User: What chemical problem does this site on a PqqD family protein pose for an antibody Fv?

Target: MNDKNYQKKKNLKQRNMESKLLLYDLDKGSLIELNNSAKYIWSKIEDKTMDDLINDYAEHYGIEHEIAVIDVITVTDELIKNGFITEM

Starting Fv, heavy and light variable domains: VH: EVQLVESGGGVVQPGRSLRLSCAASGFTFRDYRMHWVRQAPGKGPEWVAVILGRINYTHSADSVKGRFTISRDNSFNTLYLQMNSLGPEDTAVYYCARMHFSKNVSLVNNDDNFWGQGTLVTVSS VL: QSVLTQPPSVSGAPGQRVTISCTGSSSKNVEFGNFHWYQQLPGRAPKLLIFDDNKRRSGVPDRFSGSKSGTSASLAITGLQTEDEAYYYCQSIDVRTATLVFGGGTKVTVL

Structure prediction before any mutation:
Amino acid sequence: MNDKNYQKKKNLKQRNMESKLLLYDLDKGSLIELNNSAKYIWSKIEDKTMDDLINDYAEHYGIEHEIAVIDVITVTDELIKNGFITEM
Amino acid sequence: EVQLVESGGGVVQPGRSLRLSCAASGFTFRDYRMHWVRQAPGKGPEWVAVILGRINYTHSADSVKGRFTISRDNSFNTLYLQMNSLGPEDTAVYYCARMHFSKNVSLVNNDDNFWGQGTLVTVSS
Amino acid sequence: QSVLTQPPSVSGAPGQRVTISCTGSSSKNVEFGNFHWYQQLPGRAPKLLIFDDNKRRSGVPDRFSGSKSGTSASLAITGLQTEDEAYYYCQSIDVRTATLVFGGGTKVTVL
Repeated sequence: MNDKNYQKKKNLKQRNMESKLLLYDLDKGSLIELNNSAKYIWSKIEDKTMDDLINDYAEHYGIEHEIAVIDVITVTDELIKNGFITEM
Repeated sequence: EVQLVESGGGVVQPGRSLRLSCAASGFTFRDYRMHWVRQAPGKGPEWVAVILGRINYTHSADSVKGRFTISRDNSFNTLYLQMNSLGPEDTAVYYCARMHFSKNVSLVNNDDNFWGQGTLVTVSS
Repeated sequence: QSVLTQPPSVSGAPGQRVTISCTGSSSKNVEFGNFHWYQQLPGRAPKLLIFDDNKRRSGVPDRFSGSKSGTSASLAITGLQTEDEAYYYCQSIDVRTATLVFGGGTKVTVL
């Protein structure tokens, strides 16, 4: 498991809609869309280690730990790739 | 340009093992999850396994769980599939694939999907 | 056995519209993610055409379109051309198991 903490990009805009969150990179002009479970991960990404976030996610959604690993790492990978979070 | 080149396919007898390799180039391999997908003659593709790029975590189809192992060497930009206890049902073209689908995040570009040419594995006596 | 069912074949004359259905199996109690569509020419690997239900990959003609309703997805090809003769596969994610699933494929024949 990845024990590292992440930091959100500073120069970004967020638009919270009922079923999704839009993240906009003010430097690159890139845009991604997070569903409710990705919003959950985004809301906690700076405050928790990856292991704790995976455990919290699995408990919150009542799913198997193996599936939670895939979900959380997939969202984190997309956020890193698109420059919305960086490793501390 | 992205390239994925599979190798290691061939004809093997039932019960034997085979190791497939996939040489990757044209992208930062360690940043991408990688998949094996197989396609039996006359059938649709069947997903086999995924390995994550940043964390050494794997997930595989029930049909191969316990027999097949996906792995990678980020130093040599190479993806592997170790296939043990092969049977006739494992006969297929095996593709190395870069695929990036999420139920949670909507992608803004479609350049992430790329499949190699495949390598044929035939299990017969 | 695939949990995504496609018709084995569809056909149309040049210029016509054909549709390909992709229906989730109700007998499997499976929740699906977004649907994706691939074209496969003989001897080639599948190539992604449509992703996230209705988004065209760069370079794909706009005569290809995708849609989704519940656990069913559809690929439409309008203005059918001879080069569209190929196999087409739908793909989704089984949400509960985090596994990728493909349909059995549909051969499009241009008459």

Model: The site mixes acidic and hydrophobic side chains across helices and a neighbouring strand. A binder must cover the greasy patches without leaving nearby polar groups buried and unpaired. All structures and binding effects here are computed, and none is measured. Numbering runs sequentially along each chain; binder residues are marked heavy or light, and unmarked ones belong to the target.

User: What do heavy S102T and K103R do in CDR-H3?

Model: They are expected to make little difference, so the parent sequence stays. Heavy 102 only grazes Thr74 either way. Arginine at heavy 103 keeps lysine's salt bridge to Asp71 and backbone hydrogen bond to Asn35, adding some packing on Asp71.

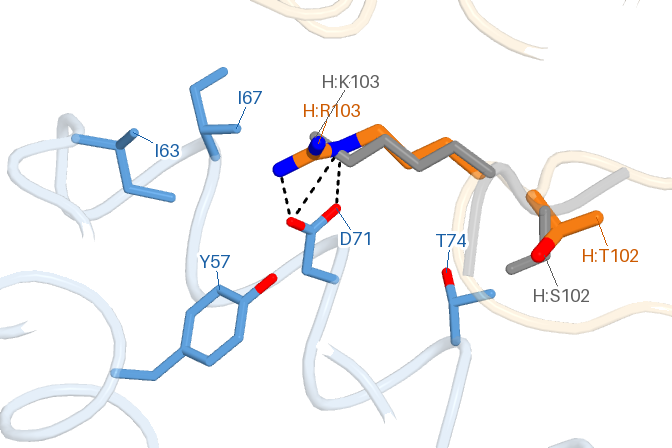
Heavy S102T and K103R near Asp71 and Thr74, with old side chains gray, new ones orange and target residues blue. Throughout, dashed lines are the polar contacts of just the one model drawn; the text follows the consensus of the predictions, so the two can differ.

User: And heavy R54K, in CDR-H2, with heavy L107S?

Model: This mutant is expected to help and becomes the parent sequence. Heavy 107 trades packing on Glu78 for Ile32, which heavy Val105 now reaches too. Taking leucine away from a carboxylate may be favorable. However, heavy Lys54 loosens contact with Ile80, and heavy Tyr32 and Asp112 lose Lys81, so the contacts explain the gain only partly.

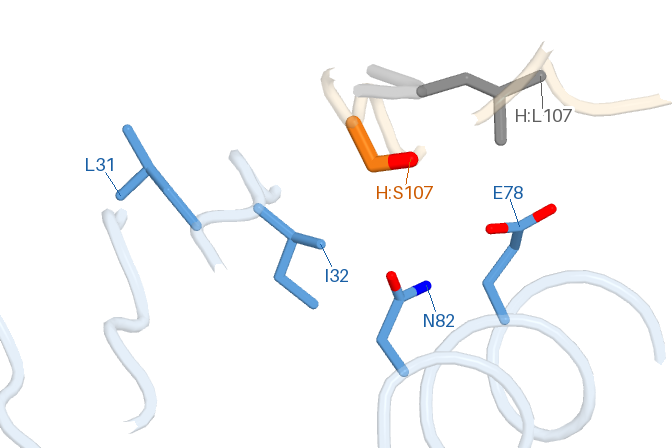
Heavy L107S near Ile32 and Glu78.

User: What about heavy H100N and N104F?

Model: They are expected to hurt. Heavy Asn100 keeps histidine's hydrogen bond to Glu78 but loses its packing. Phenylalanine at heavy 104 touches more of the target, including Asp71 and Thr74, yet cannot make asparagine's hydrogen bond to Ser37. Heavy Val105 also loses Val75. Either change could be responsible.

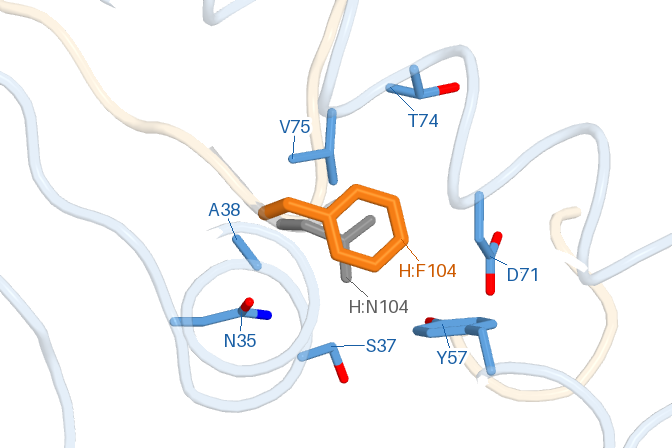
Heavy N104F near Ser37, Asp71 and Val75.

User: How do heavy V105L and S106T fare?

Model: These are also expected to hurt. Heavy Val105 nestles among Ile32, Leu34, Val75 and Glu78; leucine loses Leu34, and heavy Ser107 slips off Ile32. Heavy 106 retains its backbone bond with Glu33, so a poorer fit at heavy 105 seems the likelier cause.

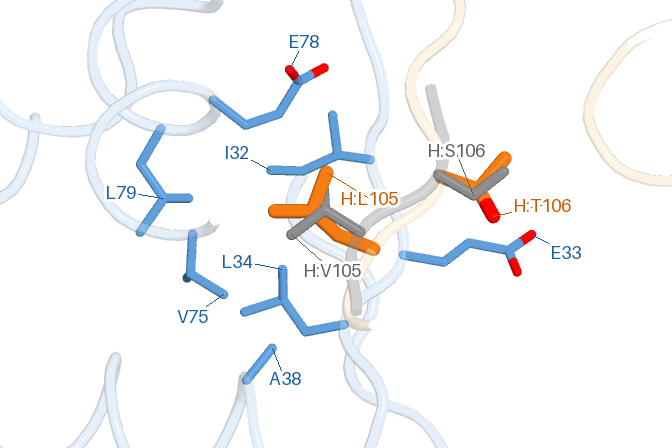
Heavy V105L and S106T near Ile32, Glu33 and Leu34.

User: Heavy K103H with S107T?

Model: The pair is expected to help and is carried forward. Heavy His103 packs on Asp71 in place of the salt bridge, suggesting that full positive charge is unnecessary there. Heavy Thr107 stays on Ile32, and heavy Asp112 regains its salt bridge with Lys81. The credit cannot be divided.

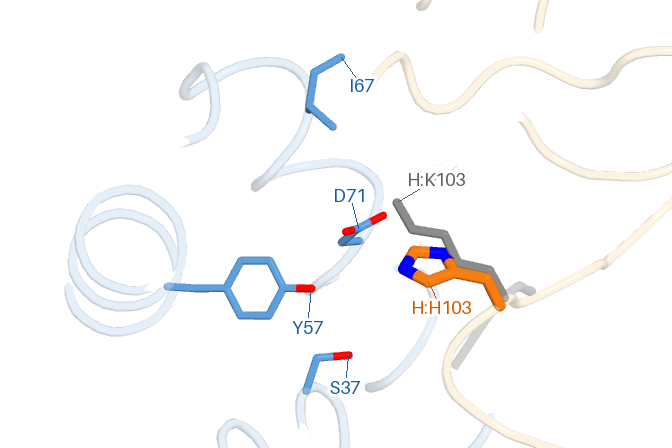
Heavy K103H near Ile67 and Asp71.

User: What happens with heavy V105F and S106H?

Model: The mutant is expected to hurt. Phenylalanine reaches Thr74 but, like leucine, loses Leu34, and heavy Asp112 parts from Lys81. Heavy His106 keeps the backbone bond with Glu33. Valine's compact shape may suit this hollow better.

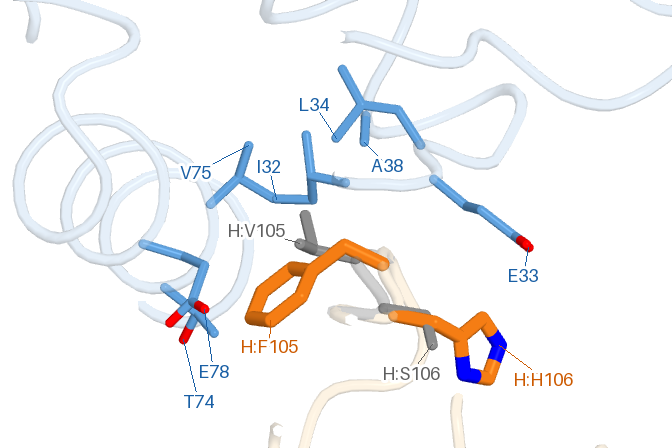
Heavy V105F and S106H near Glu33, Leu34 and Thr74.

User: And heavy L52N with N104D?

Model: They are expected to hurt badly. Heavy Leu52 lies on Ile70 and Ile73, whereas polar asparagine only brushes the helix. Heavy Asp104 still bonds to Ser37 but loses packing on Ala38 and Val75, and its charge may be unwelcome near Asp71. The binder shifts, gaining contacts through heavy Phe101 but breaking the links from heavy Arg33 to Asp77 and heavy His100 to Glu78.

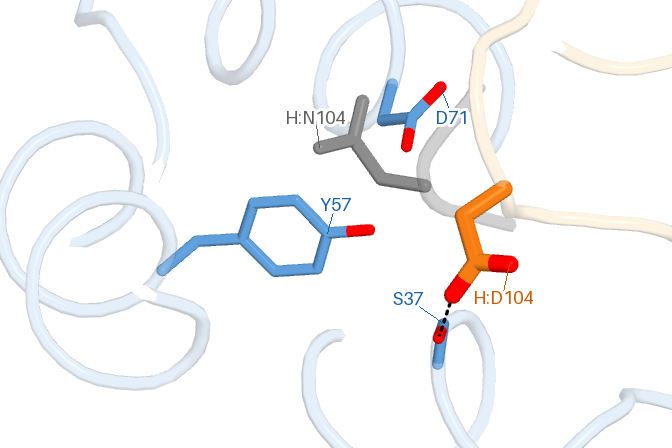
Heavy N104D near Ser37 and Asp71, with the old binder laid onto the new pose.

User: What of heavy I55F and D112L?

Model: This pair is expected to hurt severely, and no reliable binding arrangement emerges. In the parent sequence, heavy Ile55 packs on Met1 and Ile73, and heavy Asp112 pairs with Lys81. Leucine cannot form that salt bridge and phenylalanine may crowd the helix, but there are no new contacts to confirm either explanation.

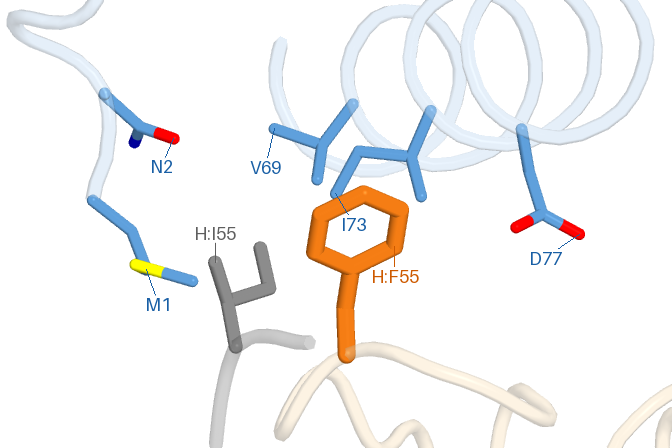
Heavy I55F near Met1 and Ile73.

User: How about heavy K54R and S106K?

Model: They are expected to help, giving a new parent sequence. Heavy Lys54 hardly reaches the target, while the restored arginine hydrogen-bonds to Tyr6 and Thr76, forms a salt bridge with Asp77 and packs on Ile80. Its guanidinium can serve several partners at once, although it lacked these polar contacts in the starting Fv. Heavy Lys106 adds packing on Glu33, heavy His100 bonds to the Thr74 backbone, and heavy Val108 meets Leu31. Both changes may contribute.

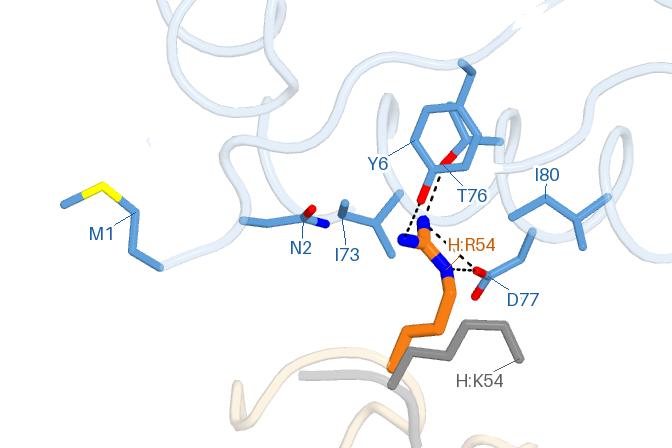
Heavy K54R near Tyr6, Thr76, Asp77 and Ile80.

User: What if heavy N104F comes with light A98R, in CDR-L3?

Model: That is expected to hurt. Light Arg98 keeps alanine's packing on Ile67 and Ile70 and adds a salt bridge to Asp71. But heavy 104 gives up hydrogen bonds to Ser37 and the target's Tyr57, heavy His103 loses its bond and packing with Asp71, and heavy His100 loses the Thr74 backbone.

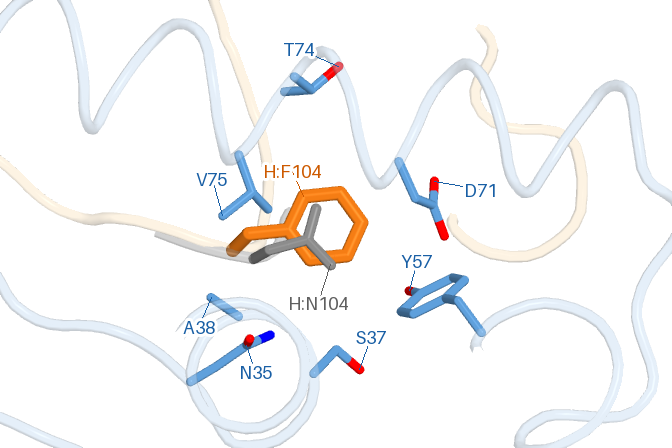
Heavy N104F near target Ser37, Tyr57 and Asp71.

User: And heavy N104F with light L100V?

Model: This too is expected to hurt. Light 100 makes no lasting target contact with either side chain, and the same hydrogen bonds disappear, which points toward the phenylalanine.

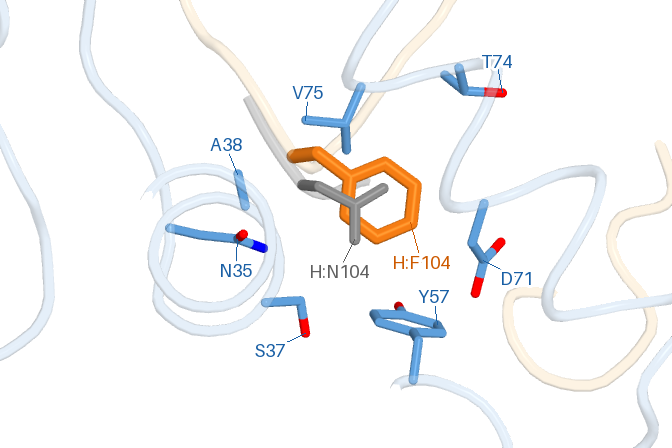
Heavy N104F near Ser37, Thr74 and Val75.

User: Heavy G53A with N104F?

Model: Again the mutant is expected to hurt. Heavy 53 has no stable target contact before or after, and the same losses recur. The ring probably both removes asparagine's hydrogen bonds and disturbs its neighbours, though it is never tested alone.

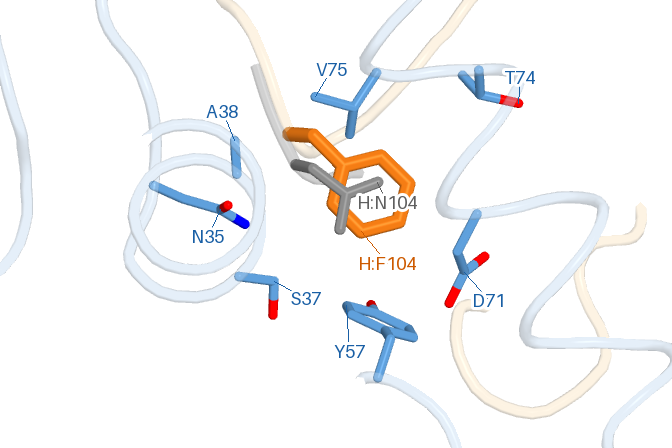
Heavy N104F near Asn35, Ser37 and Asp71.

User: What do heavy L52H and T107V do?

Model: Their effect is expected to be about neutral, and they are not kept. Heavy Val107 packs on Ile32 and Glu78 as threonine does, so the hydroxyl looks dispensable. Heavy His52 keeps Ile73 and exchanges Ile70 for Thr74 and Asp77. Heavy Arg33 gains a salt bridge to Glu78 while heavy His100 loses its bond to Thr74; gains and losses may cancel.

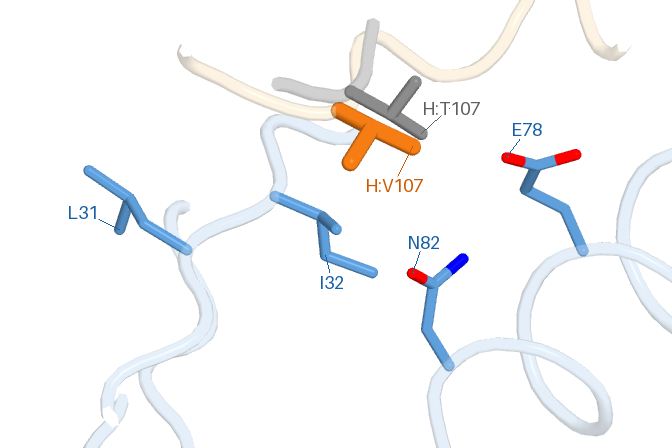
Heavy T107V near Ile32 and Glu78.

User: And heavy R54S with N104Y?

Model: They are expected to hurt greatly. Short heavy Ser54 retains only a hydrogen bond to Asp77. Heavy Tyr104 bonds to Asp71, but heavy His103 loses its own bond there, and those to Ser37 and target Tyr57 vanish. A new salt bridge from heavy Lys65 to Glu66 apparently cannot compensate.

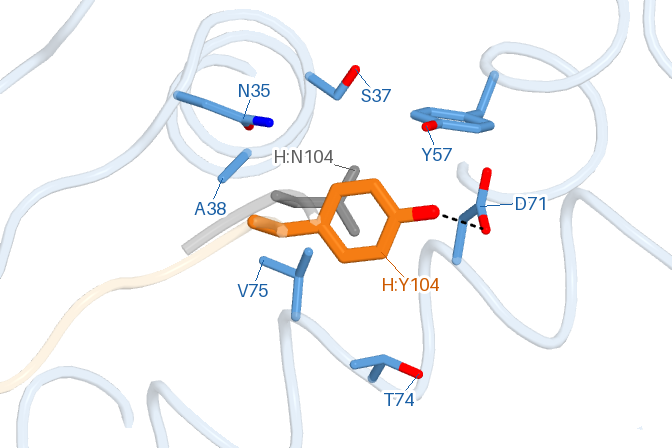
Heavy N104Y near target Ser37, Tyr57 and Asp71.

User: What about heavy R54D and light A98G?

Model: These changes are expected to hurt. Heavy Asp54 loses all of arginine's contacts, plausibly repelled by Asp77. Light Gly98 lacks the methyl that rested on Ile67 and Ile70. Heavy Lys65 again pairs with Glu66, but the contacts of heavy Val108 with Leu31 and heavy Asp112 with Lys81 are gone.

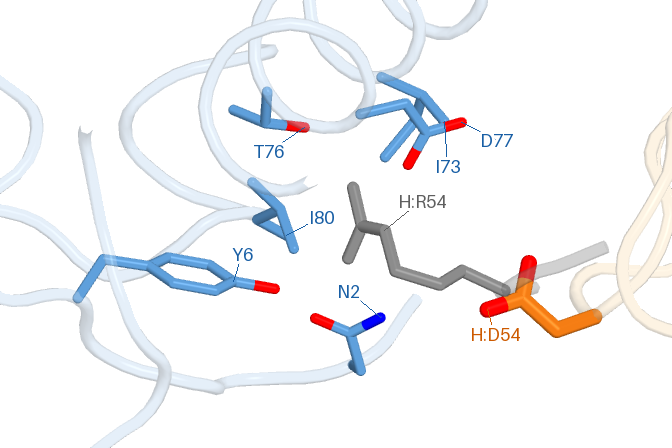
Heavy R54D near Tyr6, Asp77 and Ile80.

User: Which sequence comes out best, and what does this target want?

Model: The best carries heavy K103H, S106K and L107T, with heavy Arg54 restored, and is predicted to bind far better than the start.

Final Fv: VH: EVQLVESGGGVVQPGRSLRLSCAASGFTFRDYRMHWVRQAPGKGPEWVAVILGRINYTHSADSVKGRFTISRDNSFNTLYLQMNSLGPEDTAVYYCARMHFSHNVKTVNNDDNFWGQGTLVTVSS VL: QSVLTQPPSVSGAPGQRVTISCTGSSSKNVEFGNFHWYQQLPGRAPKLLIFDDNKRRSGVPDRFSGSKSGTSASLAITGLQTEDEAYYYCQSIDVRTATLVFGGGTKVTVL

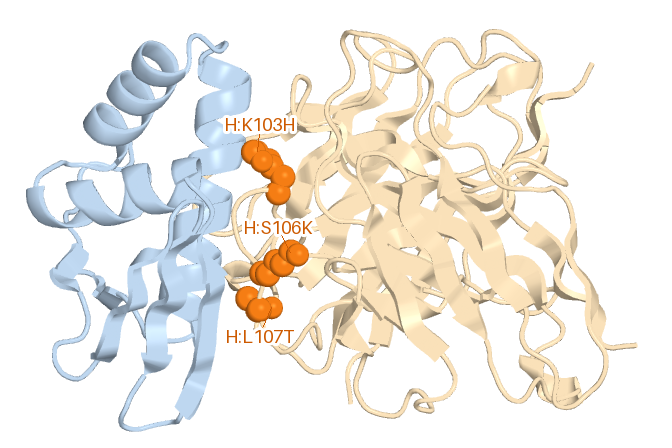
The final complex, target pale blue and binder pale orange, with side chains that differ from the start as orange spheres.

The predictions favor a CDR-H3 that bonds through its backbone to Glu33 and Asn35, with asparagine at heavy 104 for Ser37 and target Tyr57, and compact valine at heavy 105 against Leu34. Heavy His103 suits Asp71, heavy Lys106 lies along Glu33, and threonine or valine at heavy 107 covers Ile32.

Along the helix, they favor hydrogen-bond donors facing the acids: heavy Arg33 and Arg54 at Asp77, and heavy His100 at Glu78. Heavy Leu52, Ile55 and Tyr57 and light Ala98 cover the hydrophobic patch around Ile70 and Ile73, while heavy Asp112 pairs with Lys81.

Since the changes come in pairs, the cautions are inferences: avoid aromatics or aspartate at heavy 104, larger side chains at heavy 105, short or acidic ones at heavy 54, and the combination of heavy I55F and D112L.